The target is a DUF3253 domain-containing protein from Hyphomicrobiales, possibly a single domain of it. The site is a largely helical surface with neighbouring loops, and the binder is an antibody Fv.

Target sequence: MVDADTIRTAIRTVADEGGIGKSLCPSEVARALAGKDEKAWRLLMKPIRAVAVRMAEEGEIRLTRKGKPVDPRAFKGIYRITLGPDQC

Starting design: VH: QVQLVESGGGVVQPGRSLRLSCAASGFTVTDYYIHWVRQAPGKGLEWVALISPGLDRTYYADSVKGRFTISRDNSKNTVYLQVNTLRAEDTALYYCARQPLRTGGRSRNYFDYWGQGTLVTVSS VL: QSVLTQPPSVSAAPGQMVTISCSGSSSNIGAYGASWYQHLPGTAPKLLIYDNNKRPSGIPDRFSGSKSGTSVTLGITGLQTGDEADYYCGTREGNTMAWVFGGGTKLTVL

Backbone model:
């Protein structure tokens, strides 16, 4: 079973792959951790969501649905993970 | 205290292989991007490959795709570069370098520590 | 040729100042900014400037950096003979994890 710190690192790493301004689907994180076997990566979707919610509450990431921010503690359904633009 | 030490270079004939090592100390290697960057004689720096923190995702320069493989042994805190089918143009000093993982919304696009390099010479 | 363009060499006397330019594009320096590295012969490259203009601990304030559009500039004041080295800019390229460097600038202190 994958622990929360491993999921945090995976979210950050997959987000860097997309470059500035891109969002990512949580299933990209799940497949990065568990590979292509759908039974395996689907089991990670709930743990990933729990970690993503915590990261959003801490202000590290934003969760969106259909391009609009959601309350991390009160949303349902399909979501995306986004990082803001860097201050460079 | 942070240190990267490369080893495994040498003189080899074209078509042969070597395995380069980057031994890390003072930090946990799986928490950082680890890159290989090389410098051919009289030339500048050329990025070669990276391995990601936590995921073992790997990325390669076009000049080495299919011939080089980067890997990590977490128990030894060490990153490897397997350099296969070596050509004369692969002659270079090979450095490993560390890139921090992003924190918060801030990407960290720089190499904060480098090793001393290990020399690969491809010669008949 | 290098994706990032630097002058091949610059020179000045001890105590003087130089600037070293690094020109890129919207897909690299424009998107990610850049970092600067000092490479003294026979040693590891050393980070001088990150995020365009920030110095790591231990780098004296006579080294400075700036960004304008798709270009960055390294400034070195109060030149010392020990500053004689190769200087490289580097950054990410595109929406990949790939990195690019400038061709390097050889600084000679006369």
């Amino acid at each position: 079973m994958v622990d929360a710190d491993t999921i945090r690192t995976a979210i950050r790493t997959v987000a860097d792959e997309g470059g500035i301004g891109k969002s990512l689907c949580p299933s990209e994180v799940a497949r990065a951790l568990a590979g292509k076997d759908e039974k395996a990566w689907r089991l990670l979707m709930k743990p990933i969501r729990a970690v993503a919610v915590r990261m959003a509450e801490e202000g590290e990431i934003r969760l969106t649905r259909k391009g609009k921010p959601v309350d991390p503690r009160a949303f349902k359904g399909i979501y995306r993970i986004t990082l803001g633009p860097d201050q460079c | 205290q942070v240190q990267l030490v490369e080893s495994g270079g040498g003189v080899v004939q074209p078509g042969r292989s070597l395995r380069l090592s980057c031994a890390a100390s003072g930090f946990t290697v799986t928490d950082y991007y680890i890159h290989w960057v090389r410098q051919a004689p009289g030339k500048g720096l050329e990025w070669v490959a990276l391995i990601s923190p936590g995921l073992d995702r790997t990325y390669y320069a076009d000049s080495v795709k299919g011939r080089f493989t980067i890997s990590r042994d977490n128990s030894k805190n060490t990153v490897y570069l397997q350099v296969n089918t070596l050509r004369a143009e692969d002659t270079a000093l090979y450095y490993c370098a560390r890139q921090p993982l992003r924190t918060g919304g801030r990407s960290r696009n720089y190499f904060d520590y480098w090793g001393q390099g290990t020399l690969v010479t491809v010669s008949s | 040729q290098s994706v990032l363009t630097q002058p091949p060499s610059v020179s000045a006397a001890p105590g003087q100042m130089v600037t070293i330019s690094c020109s890129g594009s919207s897909s690299n320096i424009g998107a990610y900014g850049a970092s600067w590295y000092q490479h003294l012969p026979g040693t590891a490259p050393k980070l001088l400037i990150y995020d365009n203009n920030k110095r790591p601990s231990g780098i004296p304030d006579r080294f400075s950096g700036s960004k304008s559009g798709t270009s960055v500039t390294l400034g070195i004041t109060g030149l010392q003979t020990g500053d004689e080295a190769d200087y490289y800019c580097g950054t990410r390229e595109g929406n990949t994890m790939a990195w690019v460097f400038g061709g390097g600038t050889k600084l000679t202190v006369l």

Numbering runs sequentially along each chain. Binder residues are marked VH or VL, and unmarked residues belong to the target. Every structure and binding effect here is computed, not measured. Each round mutates the incumbent, the best design so far, and is compared with it.

Round 1 pairs VH Ser52→Arg with VL Ala31→Arg. The old residues graze Thr13 and Ile20, respectively. If both mutations were made, would binding suffer?

Prediction: Yes, severely. No reliable pose emerges, perhaps because a long arginine cannot fit where a small side chain sat. The starting design remains the incumbent.

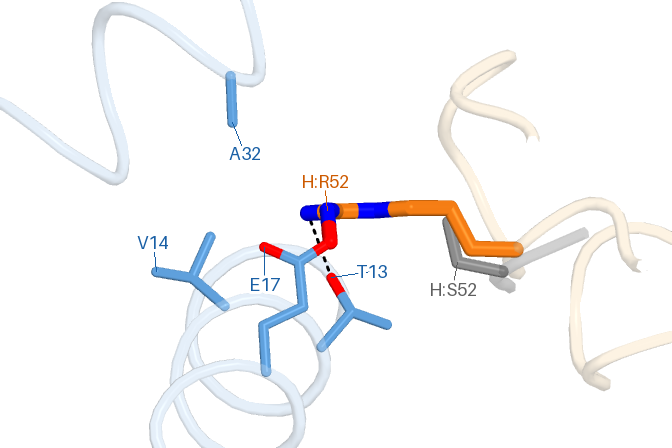
VH Ser52→Arg near Thr13, Val14, Glu17 and Ala32, with the old side chain gray, the new one orange and target residues blue. The close-ups each come from a single predicted structure, whose polar contacts are dashed; a bond that most other predictions lack is treated as absent in the text.

Round 2 combines VH Arg57→Ile and VH Arg106→Lys. VH Arg57 packs and forms a salt bridge with Glu17, while VH Arg106 brushes Gln87. Does this variant bind less or more avidly?

Prediction: Far less avidly. The model cannot place it with confidence. Isoleucine cannot pair with Glu17's charge, which makes it the likelier culprit.

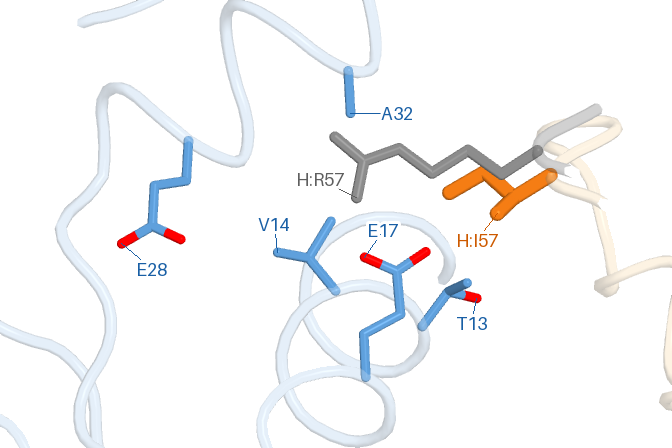
VH Arg57→Ile near Val14, Glu17, Glu28 and Ala32.

Round 3 makes VH Pro53→Val, where the backbone hydrogen-bonds to Thr13. Is the variant a weaker or stronger partner?

Prediction: Stronger, it appears, and it becomes the incumbent. The same bond persists, so contacts do not explain the gain. Removing proline's ring may let CDR-H2 settle better.

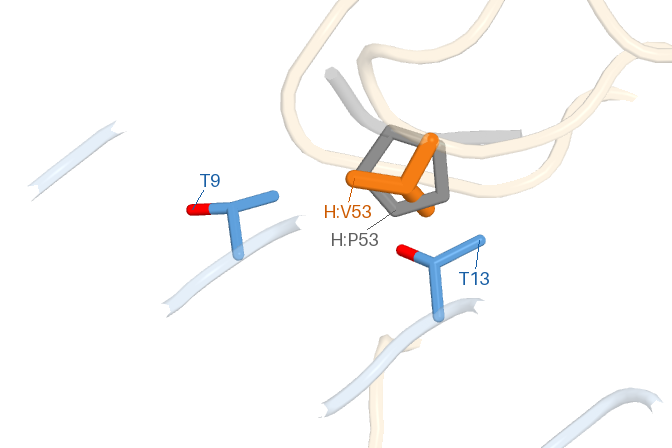
VH Pro53→Val beside Thr9 and Thr13.

Round 4 tries VH Val53→Arg at that same backbone contact with Thr13. Would binding suffer?

Prediction: Yes, badly, and valine stays. No dependable pose is found, suggesting that a long, charged side chain fits poorly this close to the helix.

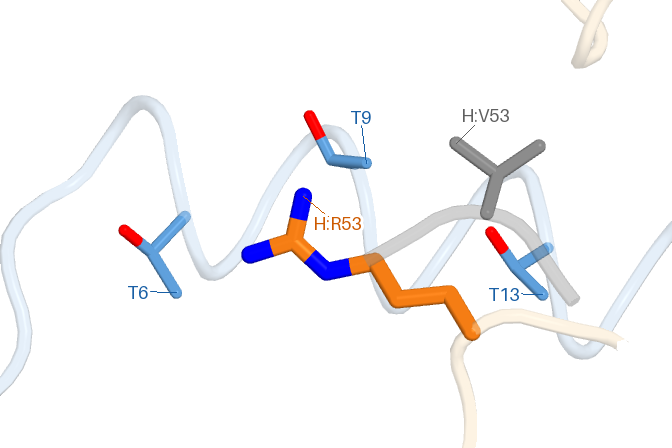
VH Val53→Arg near Thr6, Thr9 and Thr13.

Round 5 joins VH Arg102→Lys with VH Gly105→Gln. VH Arg102 lies against Arg12, Asp16 and Leu83, holding Asp16 by a salt bridge and a backbone hydrogen bond. VH Gly105 skims Gly84. Can you tell whether the variant binds less or more avidly?

Prediction: Much less avidly. Both new residues merely graze Arg12, and the salt bridge is gone. Lysine keeps the charge but may lack the reach and flat, hydrogen-bonding tip needed here, though glutamine could share the blame.

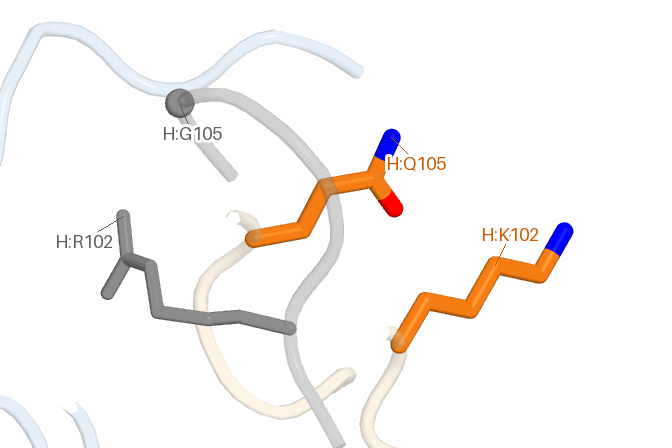
VH Arg102→Lys and VH Gly105→Gln, with the old binder laid onto the new pose and no target residue close enough to draw.

Round 6 makes VH Leu55→Glu and VH Leu101→Tyr. The first leucine rests on Thr13, Ala32 and Leu33, the second on Thr9, Arg12 and Thr13. Is this a weaker or stronger partner?

Prediction: Far weaker, with no credible pose. Burying glutamate's charge against a mostly nonpolar patch is a plausible cause, but tyrosine's part is unknown.

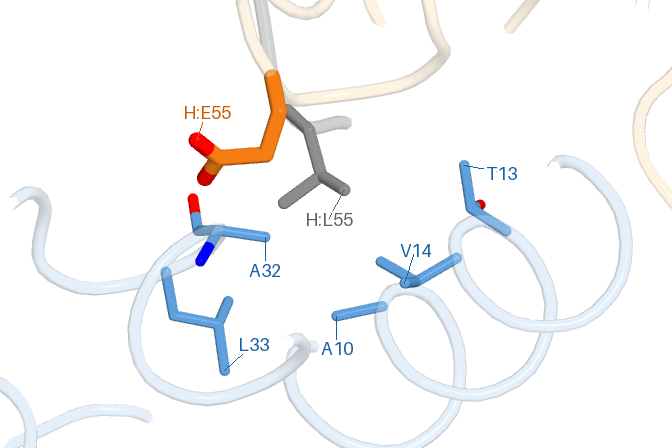
VH Leu55→Glu among Ala10, Thr13, Val14, Ala32 and Leu33.

Round 7 tests VH Leu101→Asn alone, replacing the leucine that covers Thr9, Arg12 and Thr13. Would binding suffer?

Prediction: Yes, it would. Asparagine touches Arg12 and hydrogen-bonds to Thr13, but leaves Thr9, and VH Arg102 stops packing against Arg12. The polar bond apparently does not repay the lost packing.

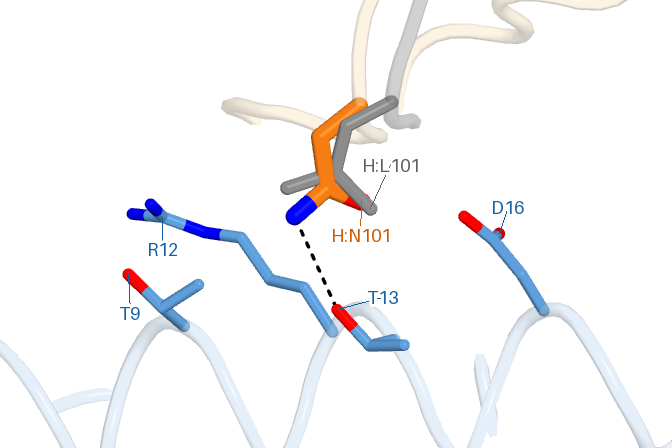
VH Leu101→Asn near Thr9, Arg12, Thr13 and Asp16.

Round 8 tries VH Leu55→Ile, at the Thr13, Ala32 and Leu33 patch, with VH Leu101→Trp, over Thr9, Arg12 and Thr13. Does the variant bind less or more avidly?

Prediction: About equally, so both leucines stay. Isoleucine meets Ala10, Thr13 and Ala32, and tryptophan covers Arg12, Thr13 and Asp16. Keeping both positions hydrophobic seems tolerable, which casts further suspicion on round 6's glutamate.

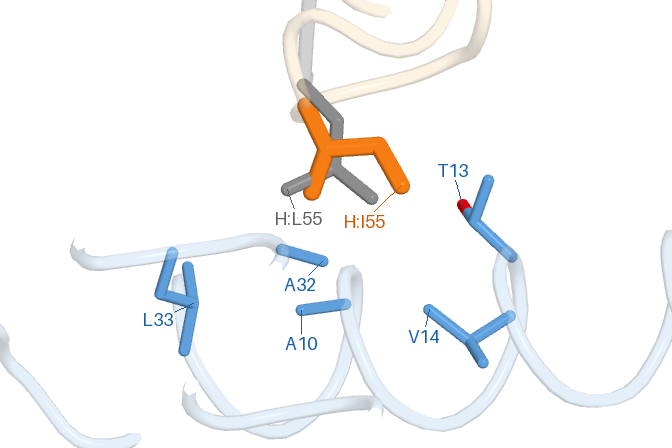
VH Leu55→Ile among Ala10, Thr13, Val14, Ala32 and Leu33.

Round 9 makes VH Gly105→Leu, where glycine only skims Gly84. Is the variant a weaker or stronger partner?

Prediction: Apparently neither, and glycine is kept. Leucine settles against Gly84 and Pro85, but nonpolar contact with this loop seems to add little.

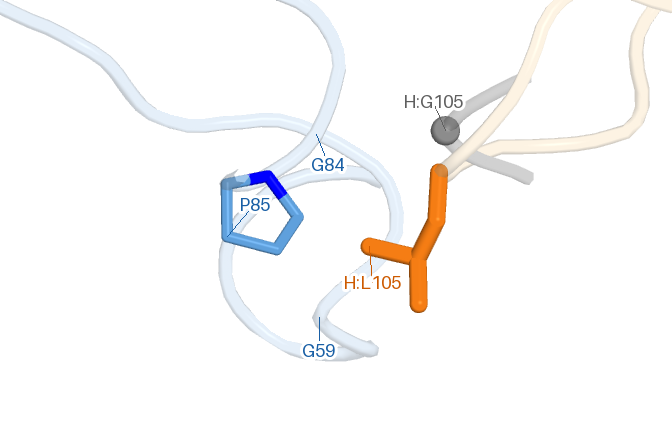
VH Gly105→Leu near Gly59, Gly84 and Pro85.

Round 10 pairs VL Ala31→Asp with VL Arg92→Lys. The alanine grazes Ile20, and the arginine hydrogen-bonds to Asp16's backbone. Would binding suffer?

Prediction: No, it would hold roughly steady, leaving the incumbent in place. Aspartate leans on Ile20, while lysine loses the bond and only brushes Asp16. Either these contacts matter little or the changes offset each other.

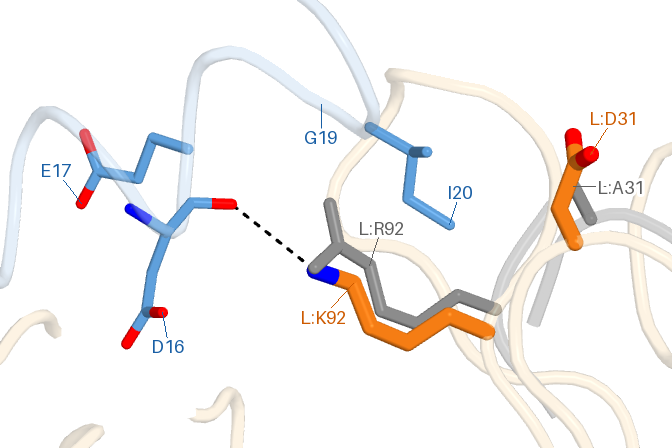
VL Arg92→Lys and VL Ala31→Asp near Asp16, Glu17, Gly19 and Ile20.

Round 11 makes VH Leu55→Phe and VH Arg57→Phe. The leucine contacts Thr13, Ala32 and Leu33, while the arginine touches Ala32 and salt-bridges Glu17. Would you expect less or more avid binding?

Prediction: Far less avid. No trustworthy pose emerges. As in round 2, Glu17 loses its charged partner, and the rings may also crowd the site.

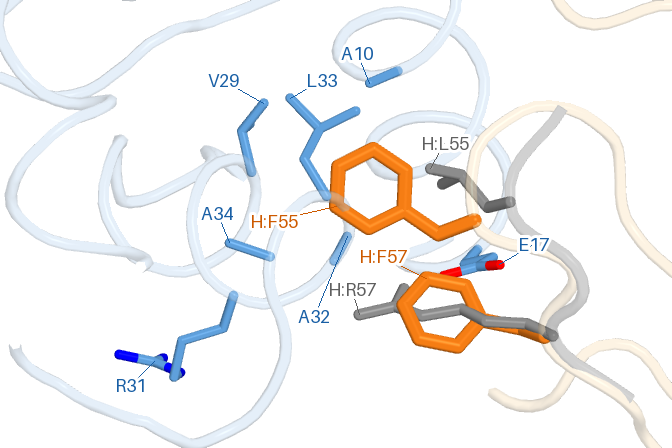
VH Leu55→Phe and VH Arg57→Phe laid onto the earlier design's pose, near Ala10, Glu17, Ala32 and Leu33.

Round 12 combines VH Gly105→Arg with VL Met97→Asn. Glycine skims Gly84, and methionine lies against Glu17. Is this a weaker or stronger partner?

Prediction: Stronger, it appears, and both mutations enter the incumbent. Arginine hydrogen-bonds to Gly59's backbone and packs against Gln87. Asparagine keeps the Glu17 contact and bonds to its backbone, while VH Tyr33 also gains a bond to Glu17. Satisfying exposed polar groups probably helps, though the credit cannot be divided.

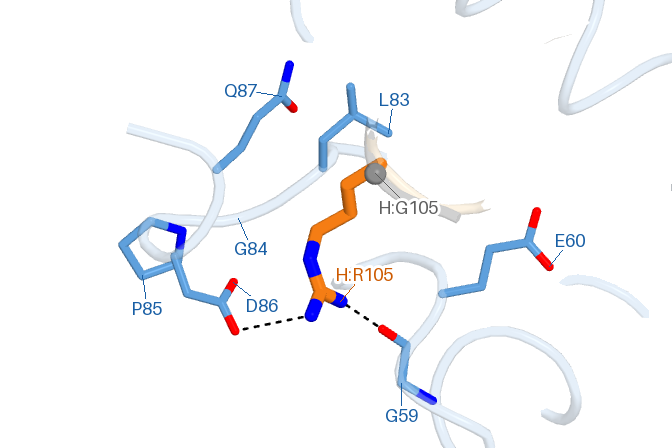
VH Gly105→Arg near Gly59, Glu60, Gly84, Pro85 and Gln87.

Round 13 makes VH Val53→Pro, at the backbone bond to Thr13, and VH Leu101→Pro, where leucine now covers Arg12, Thr13 and Asp16. Would binding suffer?

Prediction: Yes, greatly. VH Pro53 keeps the bond, but VH Pro101 makes no lasting contact, and VH Tyr33 and VL Asn97 lose their bonds to Glu17. Besides undoing round 3, the pair may distort CDR-H3.

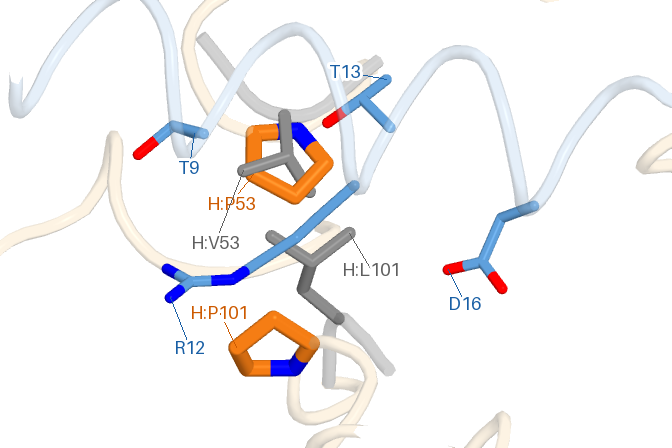
VH Leu101→Pro and VH Val53→Pro near Thr9, Arg12, Thr13 and Asp16.

Round 14 joins VH Arg102→Trp with VL Asn95→Ser. The arginine salt-bridges Asp16 and packs against it, Arg12 and Leu83. The asparagine brushes Gly18, Gly19, Ile20 and Lys22. Does the variant bind less or more avidly?

Prediction: Less avidly. Tryptophan packs against Arg12, Glu60 and Leu83 but offers Asp16 no charge, and serine remains peripheral. VL Asn97 also loses its bond to Glu17. The missing salt bridge is the likeliest cause.

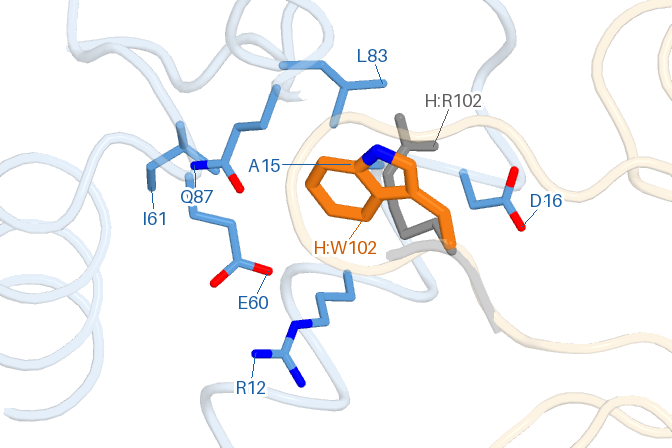
VH Arg102→Trp near Arg12, Asp16, Glu60 and Leu83.

Round 15 makes VH Gly54→Leu and VL Tyr32→Arg. The glycine has no lasting target contact, and the tyrosine rests on Ile20. Is the variant a weaker or stronger partner?

Prediction: Stronger, it appears, and both mutations are carried forward. Leucine nestles among Ala10, Thr13, Val14 and Ala32, while arginine keeps the Ile20 contact. CDR-H2 trades VH Val53's bond to Thr13 for bonds from VH Ser52 to Glu17 and between the backbones of VH Leu55 and Ala32. Filling the nonpolar patch probably helps, although leucine is not tested alone.

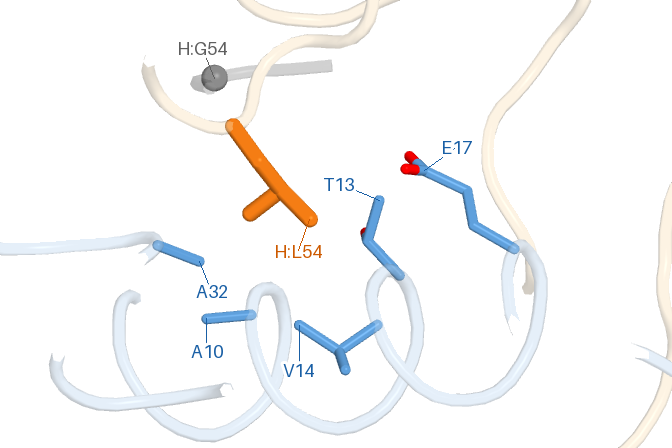
VH Gly54→Leu among Ala10, Thr13, Val14, Glu17 and Ala32, with the old binder laid onto the new pose.

Round 16 pairs VH Ser52→Val with VH Arg105→Gly. Serine hydrogen-bonds to Glu17. Arginine now lies along Glu60, Gly84 and Gln87 and bonds to Pro85's backbone. Would binding suffer?

Prediction: Yes, heavily. Valine touches Thr13 instead, glycine only grazes Glu60, and VH Tyr33 loses its bonds to Asp16 and Glu17. Lacking a hydroxyl, valine may unsettle this polar network just as the loop contacts disappear.

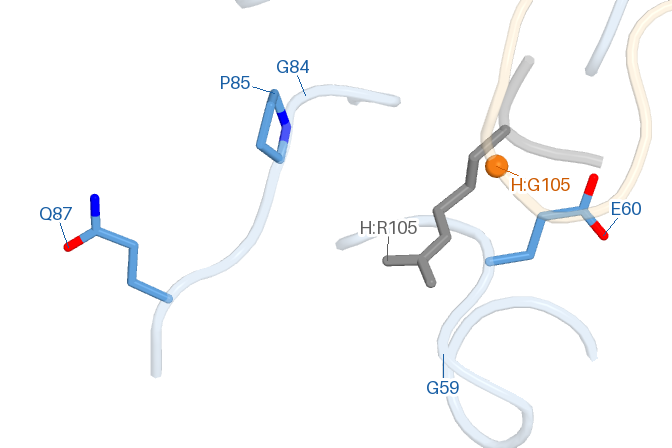
VH Arg105→Gly near Gly59, Glu60, Gly84, Pro85 and Gln87.

Round 17 makes VH Arg57→Val and VH Tyr59→Thr. Arginine touches Val14 and salt-bridges Glu17, while tyrosine packs and hydrogen-bonds with Glu17. Can you tell whether binding becomes less or more avid?

Prediction: Much less avid. Valine scarcely reaches Glu17, threonine makes no lasting contact, and VH Tyr33's bond to Glu17 also goes. The shorter side chains seem to strip this glutamate of key partners.

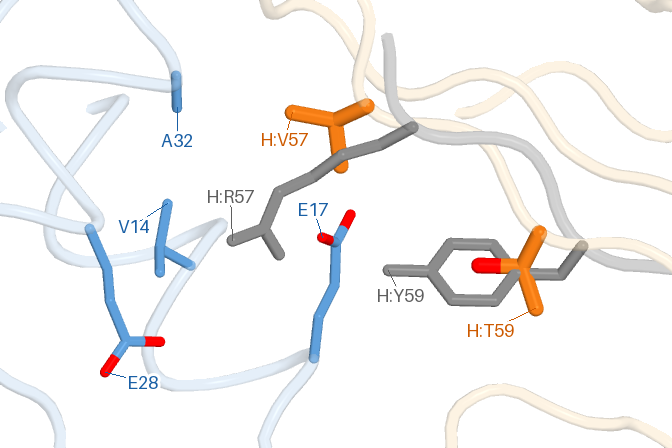
VH Arg57→Val and VH Tyr59→Thr near Val14, Glu17, Glu28 and Ala32.

Round 18 combines VH Leu54→Gly and VH Arg105→Gly. Leucine covers Ala10, Thr13, Val14 and Ala32, and arginine engages Glu60, Gly84, Pro85 and Gln87. Is this a weaker or stronger partner?

Prediction: Weaker, it appears. VH Gly54 loses steady contact, VH Gly105 just brushes Asp86, and CDR-H2 returns to its earlier bonding. The two side chains seem to matter jointly. The milder loss than in round 16 also hints that VH Val52 was costly there.

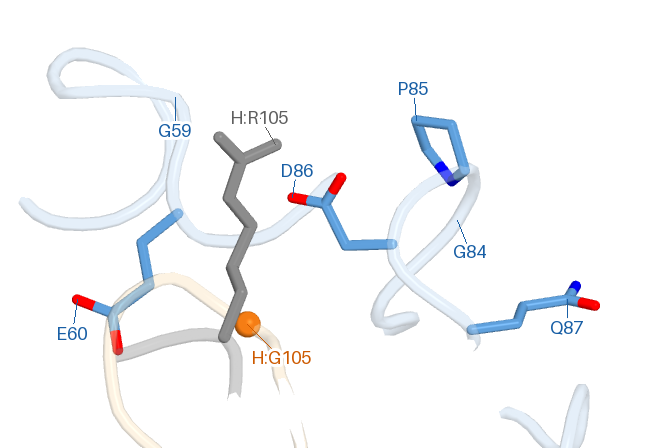
VH Arg105→Gly near Glu60, Gly84, Pro85, Asp86 and Gln87.

The best design overall comes from round 15. It carries VH Pro53→Val, VH Gly54→Leu, VH Gly105→Arg, VL Tyr32→Arg and VL Met97→Asn, and is predicted to bind far better than the start, with a confidently modelled interface.

Final design: VH: QVQLVESGGGVVQPGRSLRLSCAASGFTVTDYYIHWVRQAPGKGLEWVALISVLLDRTYYADSVKGRFTISRDNSKNTVYLQVNTLRAEDTALYYCARQPLRTGRRSRNYFDYWGQGTLVTVSS VL: QSVLTQPPSVSAAPGQMVTISCSGSSSNIGARGASWYQHLPGTAPKLLIYDNNKRPSGIPDRFSGSKSGTSVTLGITGLQTGDEADYYCGTREGNTNAWVFGGGTKLTVL

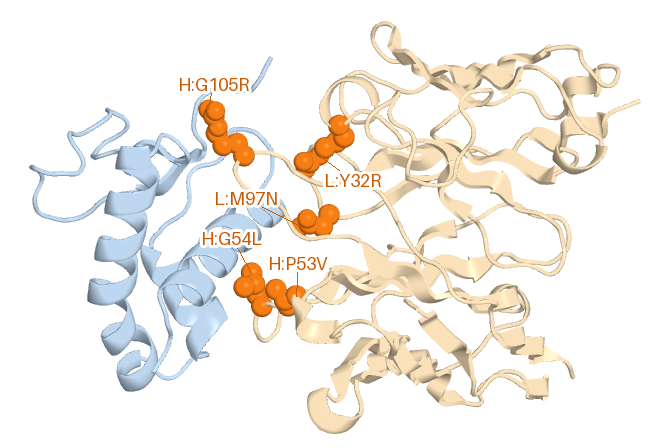
The whole final complex, with the target pale blue, the binder pale orange and side chains that differ from the start as orange spheres.

The predictions favor a binder that surrounds Asp16 and Glu17 with positive charge and hydrogen-bond donors. VH Arg102 and VH Arg57 supply salt bridges, supported by VH Tyr33, VH Ser52, VH Tyr59, VL Asn97 and the seemingly more replaceable VL Arg92. The patch around Ala10, Thr13, Val14 and Ala32 suits aliphatic side chains at VH 54 and 55, with valine beside them at VH 53. VH 101 appears to prefer a sizeable hydrophobe, although its contacts fade in the final model. A long, polar arginine at VH 105 fits the loops near Glu60 and Gln87.

The predictions argue against replacing VH Arg57 or VH Arg102, putting arginine at VH 52 or 53, burying charge at VH 55, or placing asparagine or proline at VH 101. Most of these warnings come from paired mutations, so the blame on any one residue remains an inference.